A lone tryptophan, set in a loop between helices, marks the site where this antibody Fv is modelled against its target, a DUF433 domain-containing protein. All structures and binding effects described here are predicted by computation, not measured.

Target sequence: MNAVNHDRIVLDPAILAGKPVIRGTRLSVEFIIGLLADGWSEAAIVENYSGMAHDDVLACRRQATTRKE

Starting design: VH: EVQLVESGAEVKKPGSSVKVSCKASGGTFSTYSYSWVRQAPGQGLEWMGRILPIIDEIRYAQKFQGRVTITADESTSTAYMELSSLRSEDTAVYYCARRPHLLDDNYREYWGQGTTVTVSS VL: QSALTQPASVSGSLGQSVTISCTGTSSDVGKLIDVSWYQQHPGKAPNLMIYDDTRASGVSNRFSGSKSGNTASLTISGLQAEDEADYYCSSHSVILGLVFGGGTKLTVL

Binder residues are labelled HC (heavy chain) or LC (light chain) and numbered sequentially along each chain; unlabelled residues belong to the target. Each mutant is made from the reference, meaning the best design so far, and compared with it.

The first mutant has methionine in place of HC Leu102, which grazes Leu36 from CDR-H3, and threonine in place of LC Asp34, which hydrogen-bonds to Ser41 from CDR-L1. It is predicted to be about as effective a binder as the starting design, which remains the reference. The methionine lies against Ile33, Leu36 and Ala64, and the threonine keeps the Ser41 bonds while meeting Trp40. HC His101 leaves Ala37, perhaps offsetting the added packing.

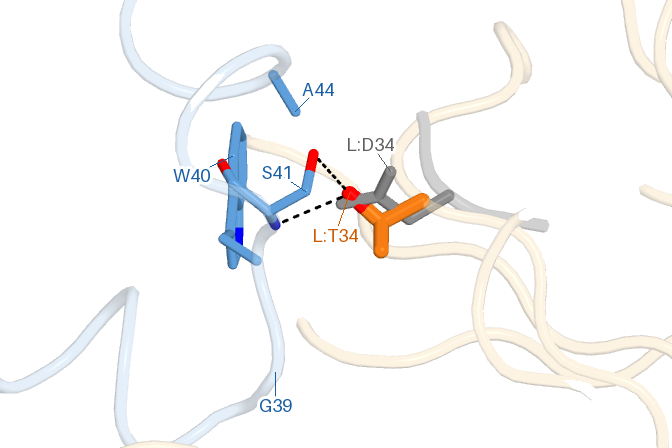
Threonine (orange) in place of LC Asp34 (gray), with target residues Gly39, Trp40, Ser41 and Ala44 in blue. Throughout, dashed lines are the polar contacts of just the one model drawn; the text follows the consensus of the predictions, so the two can differ.

Glutamate in place of HC Arg50, a CDR-H2 residue salt-bridged to Asp38, comes with tryptophan in place of LC Tyr51, a framework residue bonded to the Gly39 backbone. This variant shows far poorer predicted binding and cannot be placed reliably on the target. An acid facing Asp38 would probably repel it, though the bulky tryptophan may also contribute.

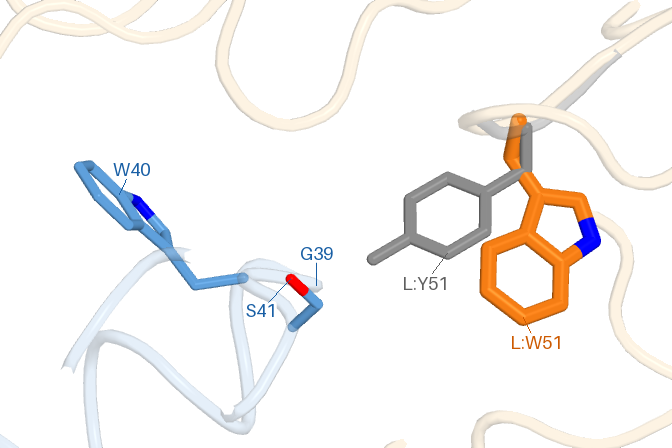
Tryptophan in place of LC Tyr51, laid onto the reference pose beside Gly39, Trp40 and Ser41.

Another mutant puts threonine in place of HC Leu102, near Leu36, and asparagine in place of LC Lys31, which forms a salt bridge from CDR-L1 to Glu47. Relative to the reference, the pair hardly alters the computed association and is not kept. Neither new side chain holds a lasting contact, suggesting that the Glu47 bridge is dispensable or that new CDR-H2 contacts with Ile33 and Gly34 compensate.

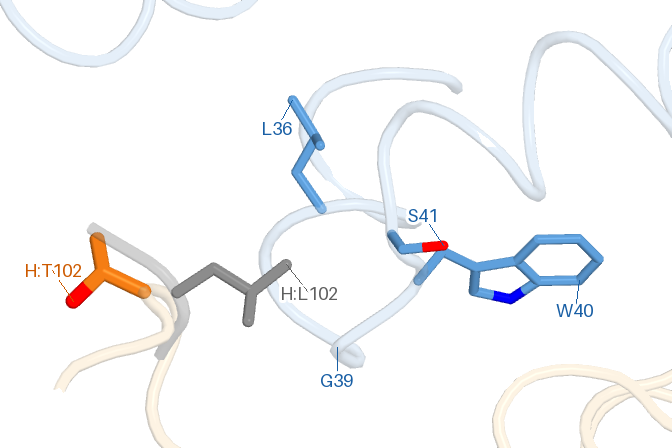
Threonine in place of HC Leu102, with Leu36, Gly39, Trp40 and Ser41.

Threonine goes in place of HC Ser33, which touches Ala37 and hydrogen-bonds to Asp38 from CDR-H1, and glycine in place of HC Arg50, the salt-bridge partner of Asp38. With these replacements, the modelled interaction is severely undermined. No dependable pose emerges. Removing the positive charge beside Asp38 is a plausible cause, but the two effects cannot be separated.

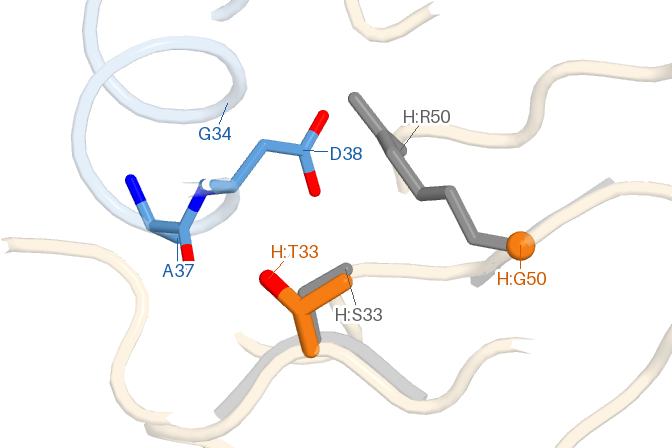
Threonine in place of HC Ser33 and glycine in place of HC Arg50, laid onto the reference pose near Gly34, Ala37 and Asp38.

Leucine in place of HC Ser33, beside Ala37 and Asp38, is combined with glycine in place of HC Arg99, which brushes the same residues from CDR-H3. Predicted binding after these replacements is stronger, and the mutant becomes the reference. The pose shifts: the leucine, HC Arg50 and HC Glu57 all rest on Ala37, while the glycine has no stable contact. Dropping a long, little-used side chain may let the binder settle differently.

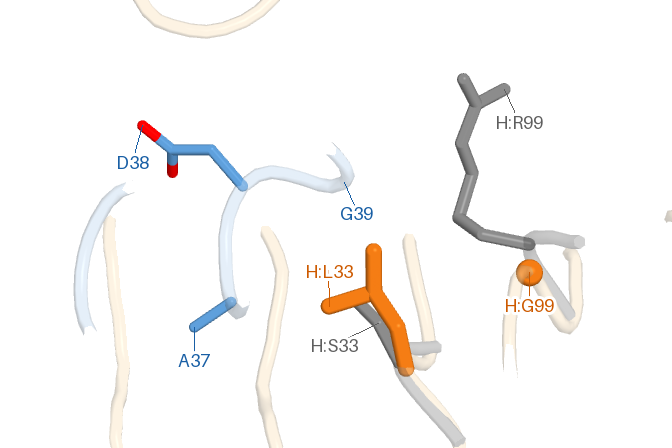
Leucine in place of HC Ser33 and glycine in place of HC Arg99 near Ala37, Asp38 and Gly39, with the old binder laid onto the new pose.

Next come tyrosine in place of HC Arg59, which now forms a salt bridge from CDR-H2 to Asp38, and methionine in place of LC Ile33, which leans on Trp40 from CDR-L1. When both are introduced, the predicted complex is much weaker. Its geometry is too uncertain to assign contacts. The lost charge pair, a more flexible side chain against Trp40, or both could be responsible.

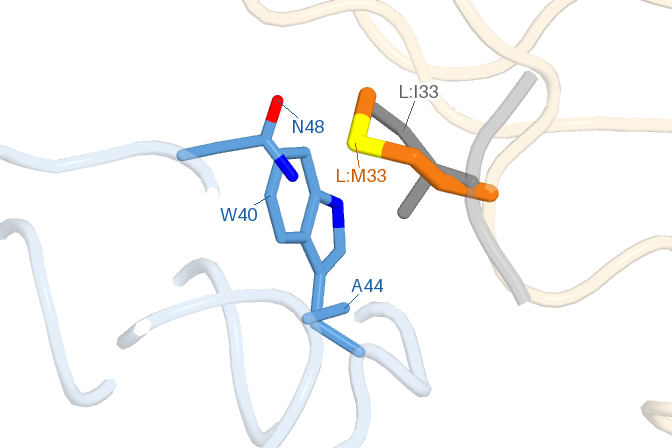
Methionine in place of LC Ile33, with Trp40, Ala44 and Asn48.

Aspartate in place of HC Asn106, a CDR-H3 residue with no regular target partner, accompanies isoleucine in place of LC His92 in CDR-L3. The histidine covers Gly39 and Trp40 and bonds to the backbone of Asp38 and Gly39. As a variant of the reference, this mutant is expected to be a weaker binder. Isoleucine retains the packing without the bonds, and the aspartate stays unengaged. Branching close to the backbone may fit this loop poorly, or the added charge may be unfavorable.

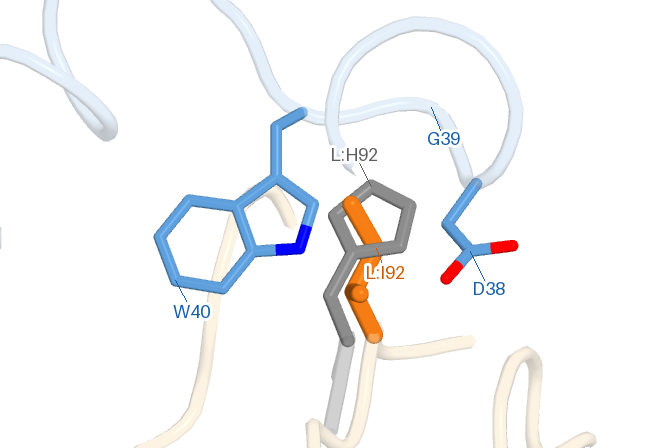
Isoleucine in place of LC His92, beside Asp38, Gly39 and Trp40.

A single replacement puts asparagine in place of HC Asp105, a CDR-H3 residue that pairs with Arg61 but also lies near the like-charged Glu42. The asparagine variant shows essentially unchanged binding in the prediction, so the reference stands. The new side chain makes no persistent contact. Neutralizing it removes an attraction and a repulsion together, and these probably cancel.

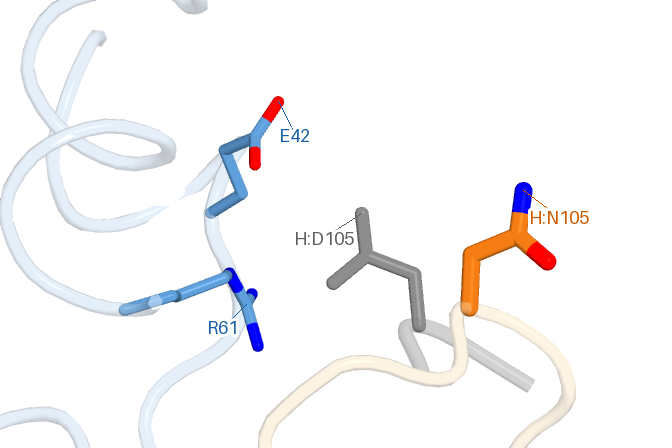
Asparagine in place of HC Asp105, with Glu42 and Arg61.

Serine in place of HC Leu33, which rests on Ala37, restores the starting residue. Relative to the reference, it strengthens the computed association and is carried forward. Serine still touches Ala37 and adds a hydrogen bond to its backbone, which likely favors a small hydroxyl here, while HC Arg50 moves its backbone bond from Ala37 to Gly34. The new reference differs from the start only by HC Gly99, so the earlier gain can now be traced to that glycine.

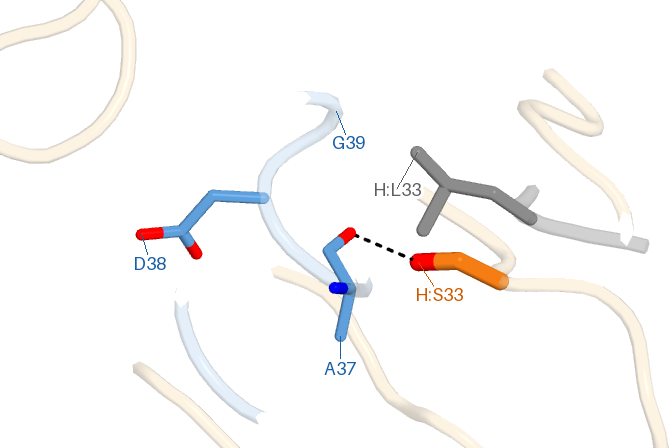
Serine in place of HC Leu33, beside Ala37, Asp38 and Gly39.

Threonine in place of LC Asp34, the partner of Ser41, is now paired with tyrosine in place of LC His92, which lies along Asp38, Gly39 and Trp40. Owing to this pair, the predicted interaction is badly undermined. Threonine bonds to the Ser41 backbone but not its side chain, tyrosine meets Asp38 and Trp40 without hydrogen bonds, and HC Asp105 loses Arg61. Since the threonine was tolerated in another combination, the larger ring is the likelier cause, though it is not tested alone.

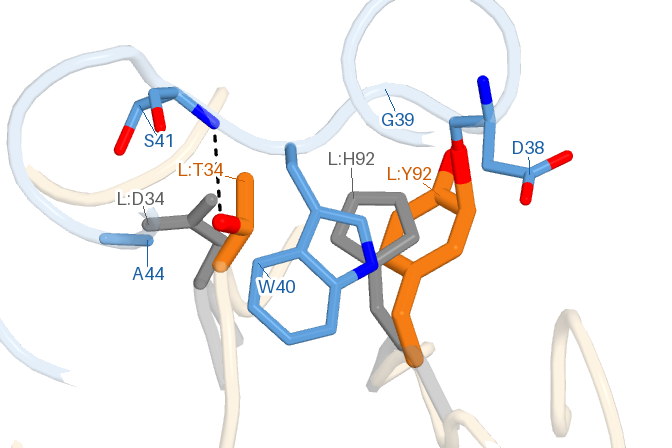
Threonine in place of LC Asp34 and tyrosine in place of LC His92, with Asp38, Gly39, Trp40 and Ser41.

Histidine goes in place of HC Arg50, which spans the Gly34 backbone, Ala37 and the Asp38 carboxylate. Modelled binding after this replacement is weaker. Histidine touches Gly34 and Ala37 and hydrogen-bonds to Asp38, but the salt bridge and the backbone bond are gone. A shorter, mostly neutral side chain seems only a partial substitute.

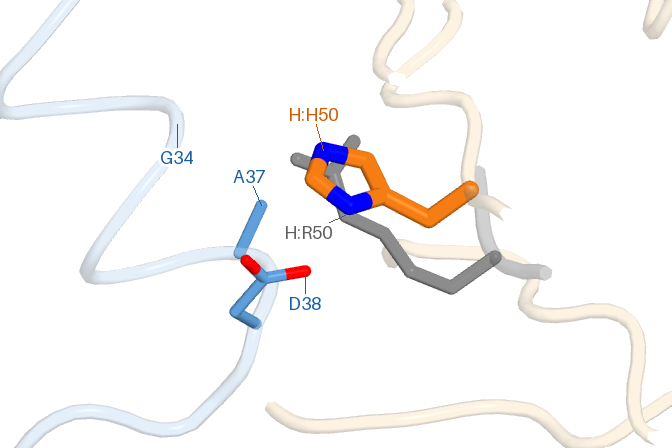
Histidine in place of HC Arg50, with Gly34, Ala37 and Asp38.

Serine in place of HC Glu57, which skims Gly34 and Ala37 from CDR-H2, comes with leucine in place of LC His92, still bonded to the backbone of Asp38 and Gly39. When these are introduced, the complex is predicted to be tighter, and both enter the reference. Leucine fits against Asp38, Gly39 and Trp40, the serine only grazes Gly34, and HC Ile55 and HC Leu102 gain contact with the target's Ile33. Well-shaped nonpolar packing may make up for the histidine's bonds, and removing an acid near Asp38 may also help; neither replacement can be credited alone.

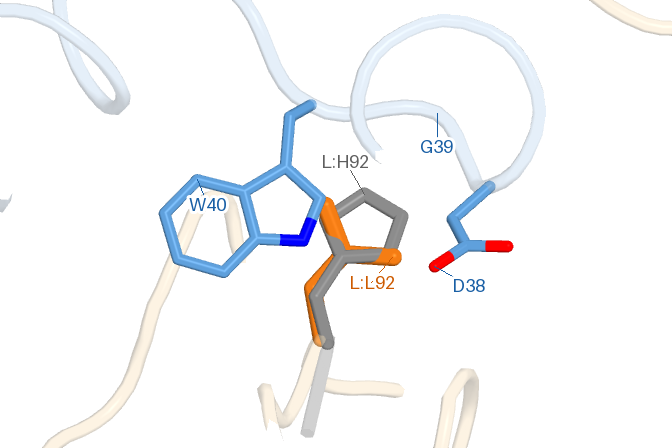
Leucine in place of LC His92, beside Asp38, Gly39 and Trp40.

Leucine in place of HC Ser33, which bonds to the Ala37 backbone, is joined by valine in place of LC Lys31, now bonded to Asn48. This variant of the reference is computed to be a weaker binder. Both hydrogen bonds disappear, as does the heavy chain's packing against the target's Ile33. The result agrees with the earlier preference for HC Ser33, although the valine may share the cost.

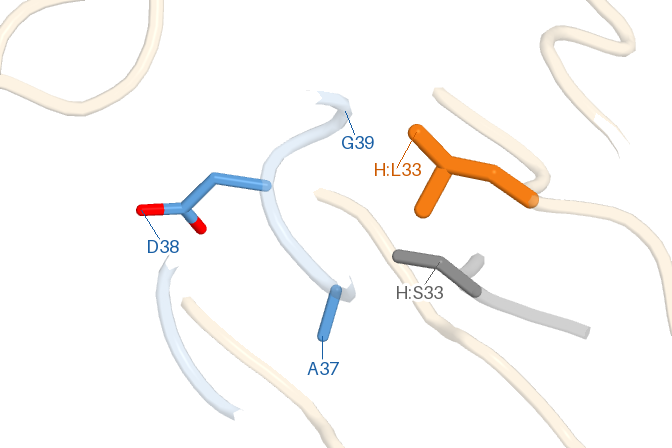
Leucine in place of HC Ser33, with Ala37, Asp38 and Gly39.

Serine is tried in place of HC Arg50, which still engages Gly34, Ala37 and Asp38. The serine variant shows far poorer predicted binding. It keeps no contact with the target, presumably because it is too short to reach and has no charge to attract Asp38. With nothing else replaced, the loss belongs to this position.

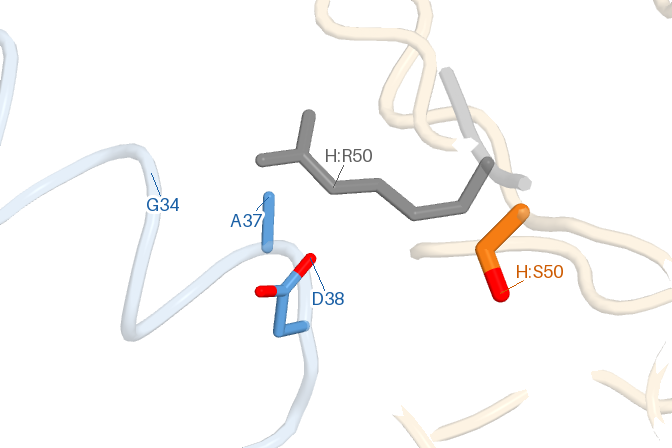
Serine in place of HC Arg50, with Gly34, Ala37 and Asp38.

Threonine goes in place of LC Tyr51, which lies on Ser41 and bonds to the backbone of Gly39 and Ser41. Relative to the reference, it leaves the modelled association about the same and is not adopted. Threonine has no consistent contact, while LC Asp34 closes on Ser41 and HC Leu103 on Arg62. The tyrosine's contribution appears small or readily made up elsewhere.

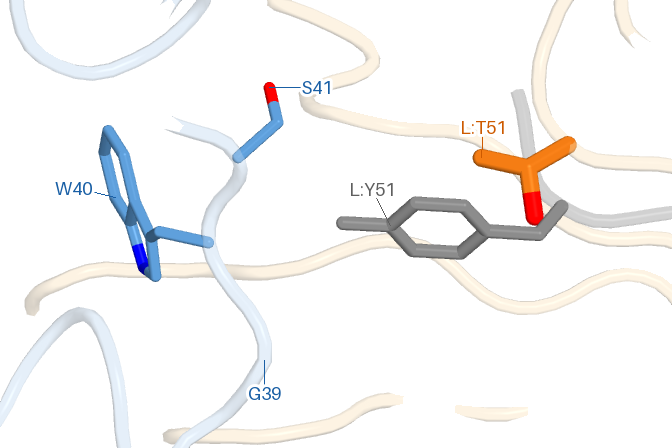
Threonine in place of LC Tyr51, with Gly39, Trp40 and Ser41.

The best design overall has serine in place of HC Glu57, glycine in place of HC Arg99 and leucine in place of LC His92. It is predicted to bind far better than the start, with a confidently modelled interface.

Final design: VH: EVQLVESGAEVKKPGSSVKVSCKASGGTFSTYSYSWVRQAPGQGLEWMGRILPIIDSIRYAQKFQGRVTITADESTSTAYMELSSLRSEDTAVYYCARGPHLLDDNYREYWGQGTTVTVSS VL: QSALTQPASVSGSLGQSVTISCTGTSSDVGKLIDVSWYQQHPGKAPNLMIYDDTRASGVSNRFSGSKSGNTASLTISGLQAEDEADYYCSSLSVILGLVFGGGTKLTVL

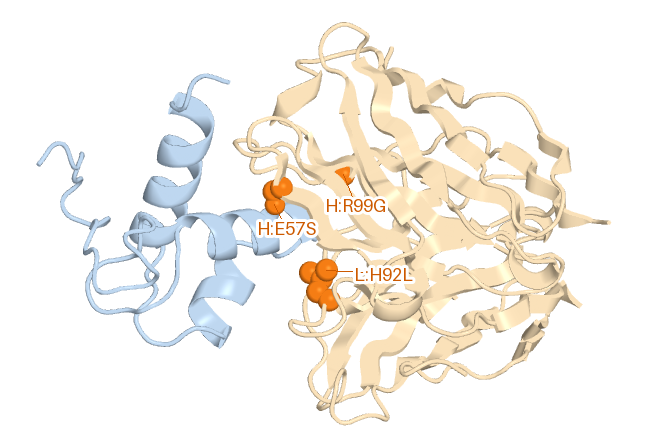
The whole final complex, with the target pale blue, the binder pale orange and side chains that differ from the start as orange spheres.

Above all, the predictions favor a long, positively charged side chain facing Asp38. HC Arg50 supplies it, and every mutant lacking it fares worse; HC Arg59 joins the same carboxylate, though its role is not isolated. Around Ala37 they favor small residues, namely the hydrogen-bonding HC Ser33 and HC Gly99.

The Trp40 loop is best met by nonpolar side chains, LC Ile33, LC Leu92 and LC Val94, with LC Asp34 bonding to Ser41 alongside. HC Ile54, HC Ile55, HC Leu102 and HC Leu103 cover the helical surface around Ile33, Arg61, Ala64 and Thr65. LC Tyr51 and HC Asp105 each tolerate the neutral polar replacement tried. The predictions argue against shortening HC Arg50 or removing its charge, against leucine in place of HC Ser33 and, more tentatively, against a beta-branched residue or a large aromatic ring at LC position 92.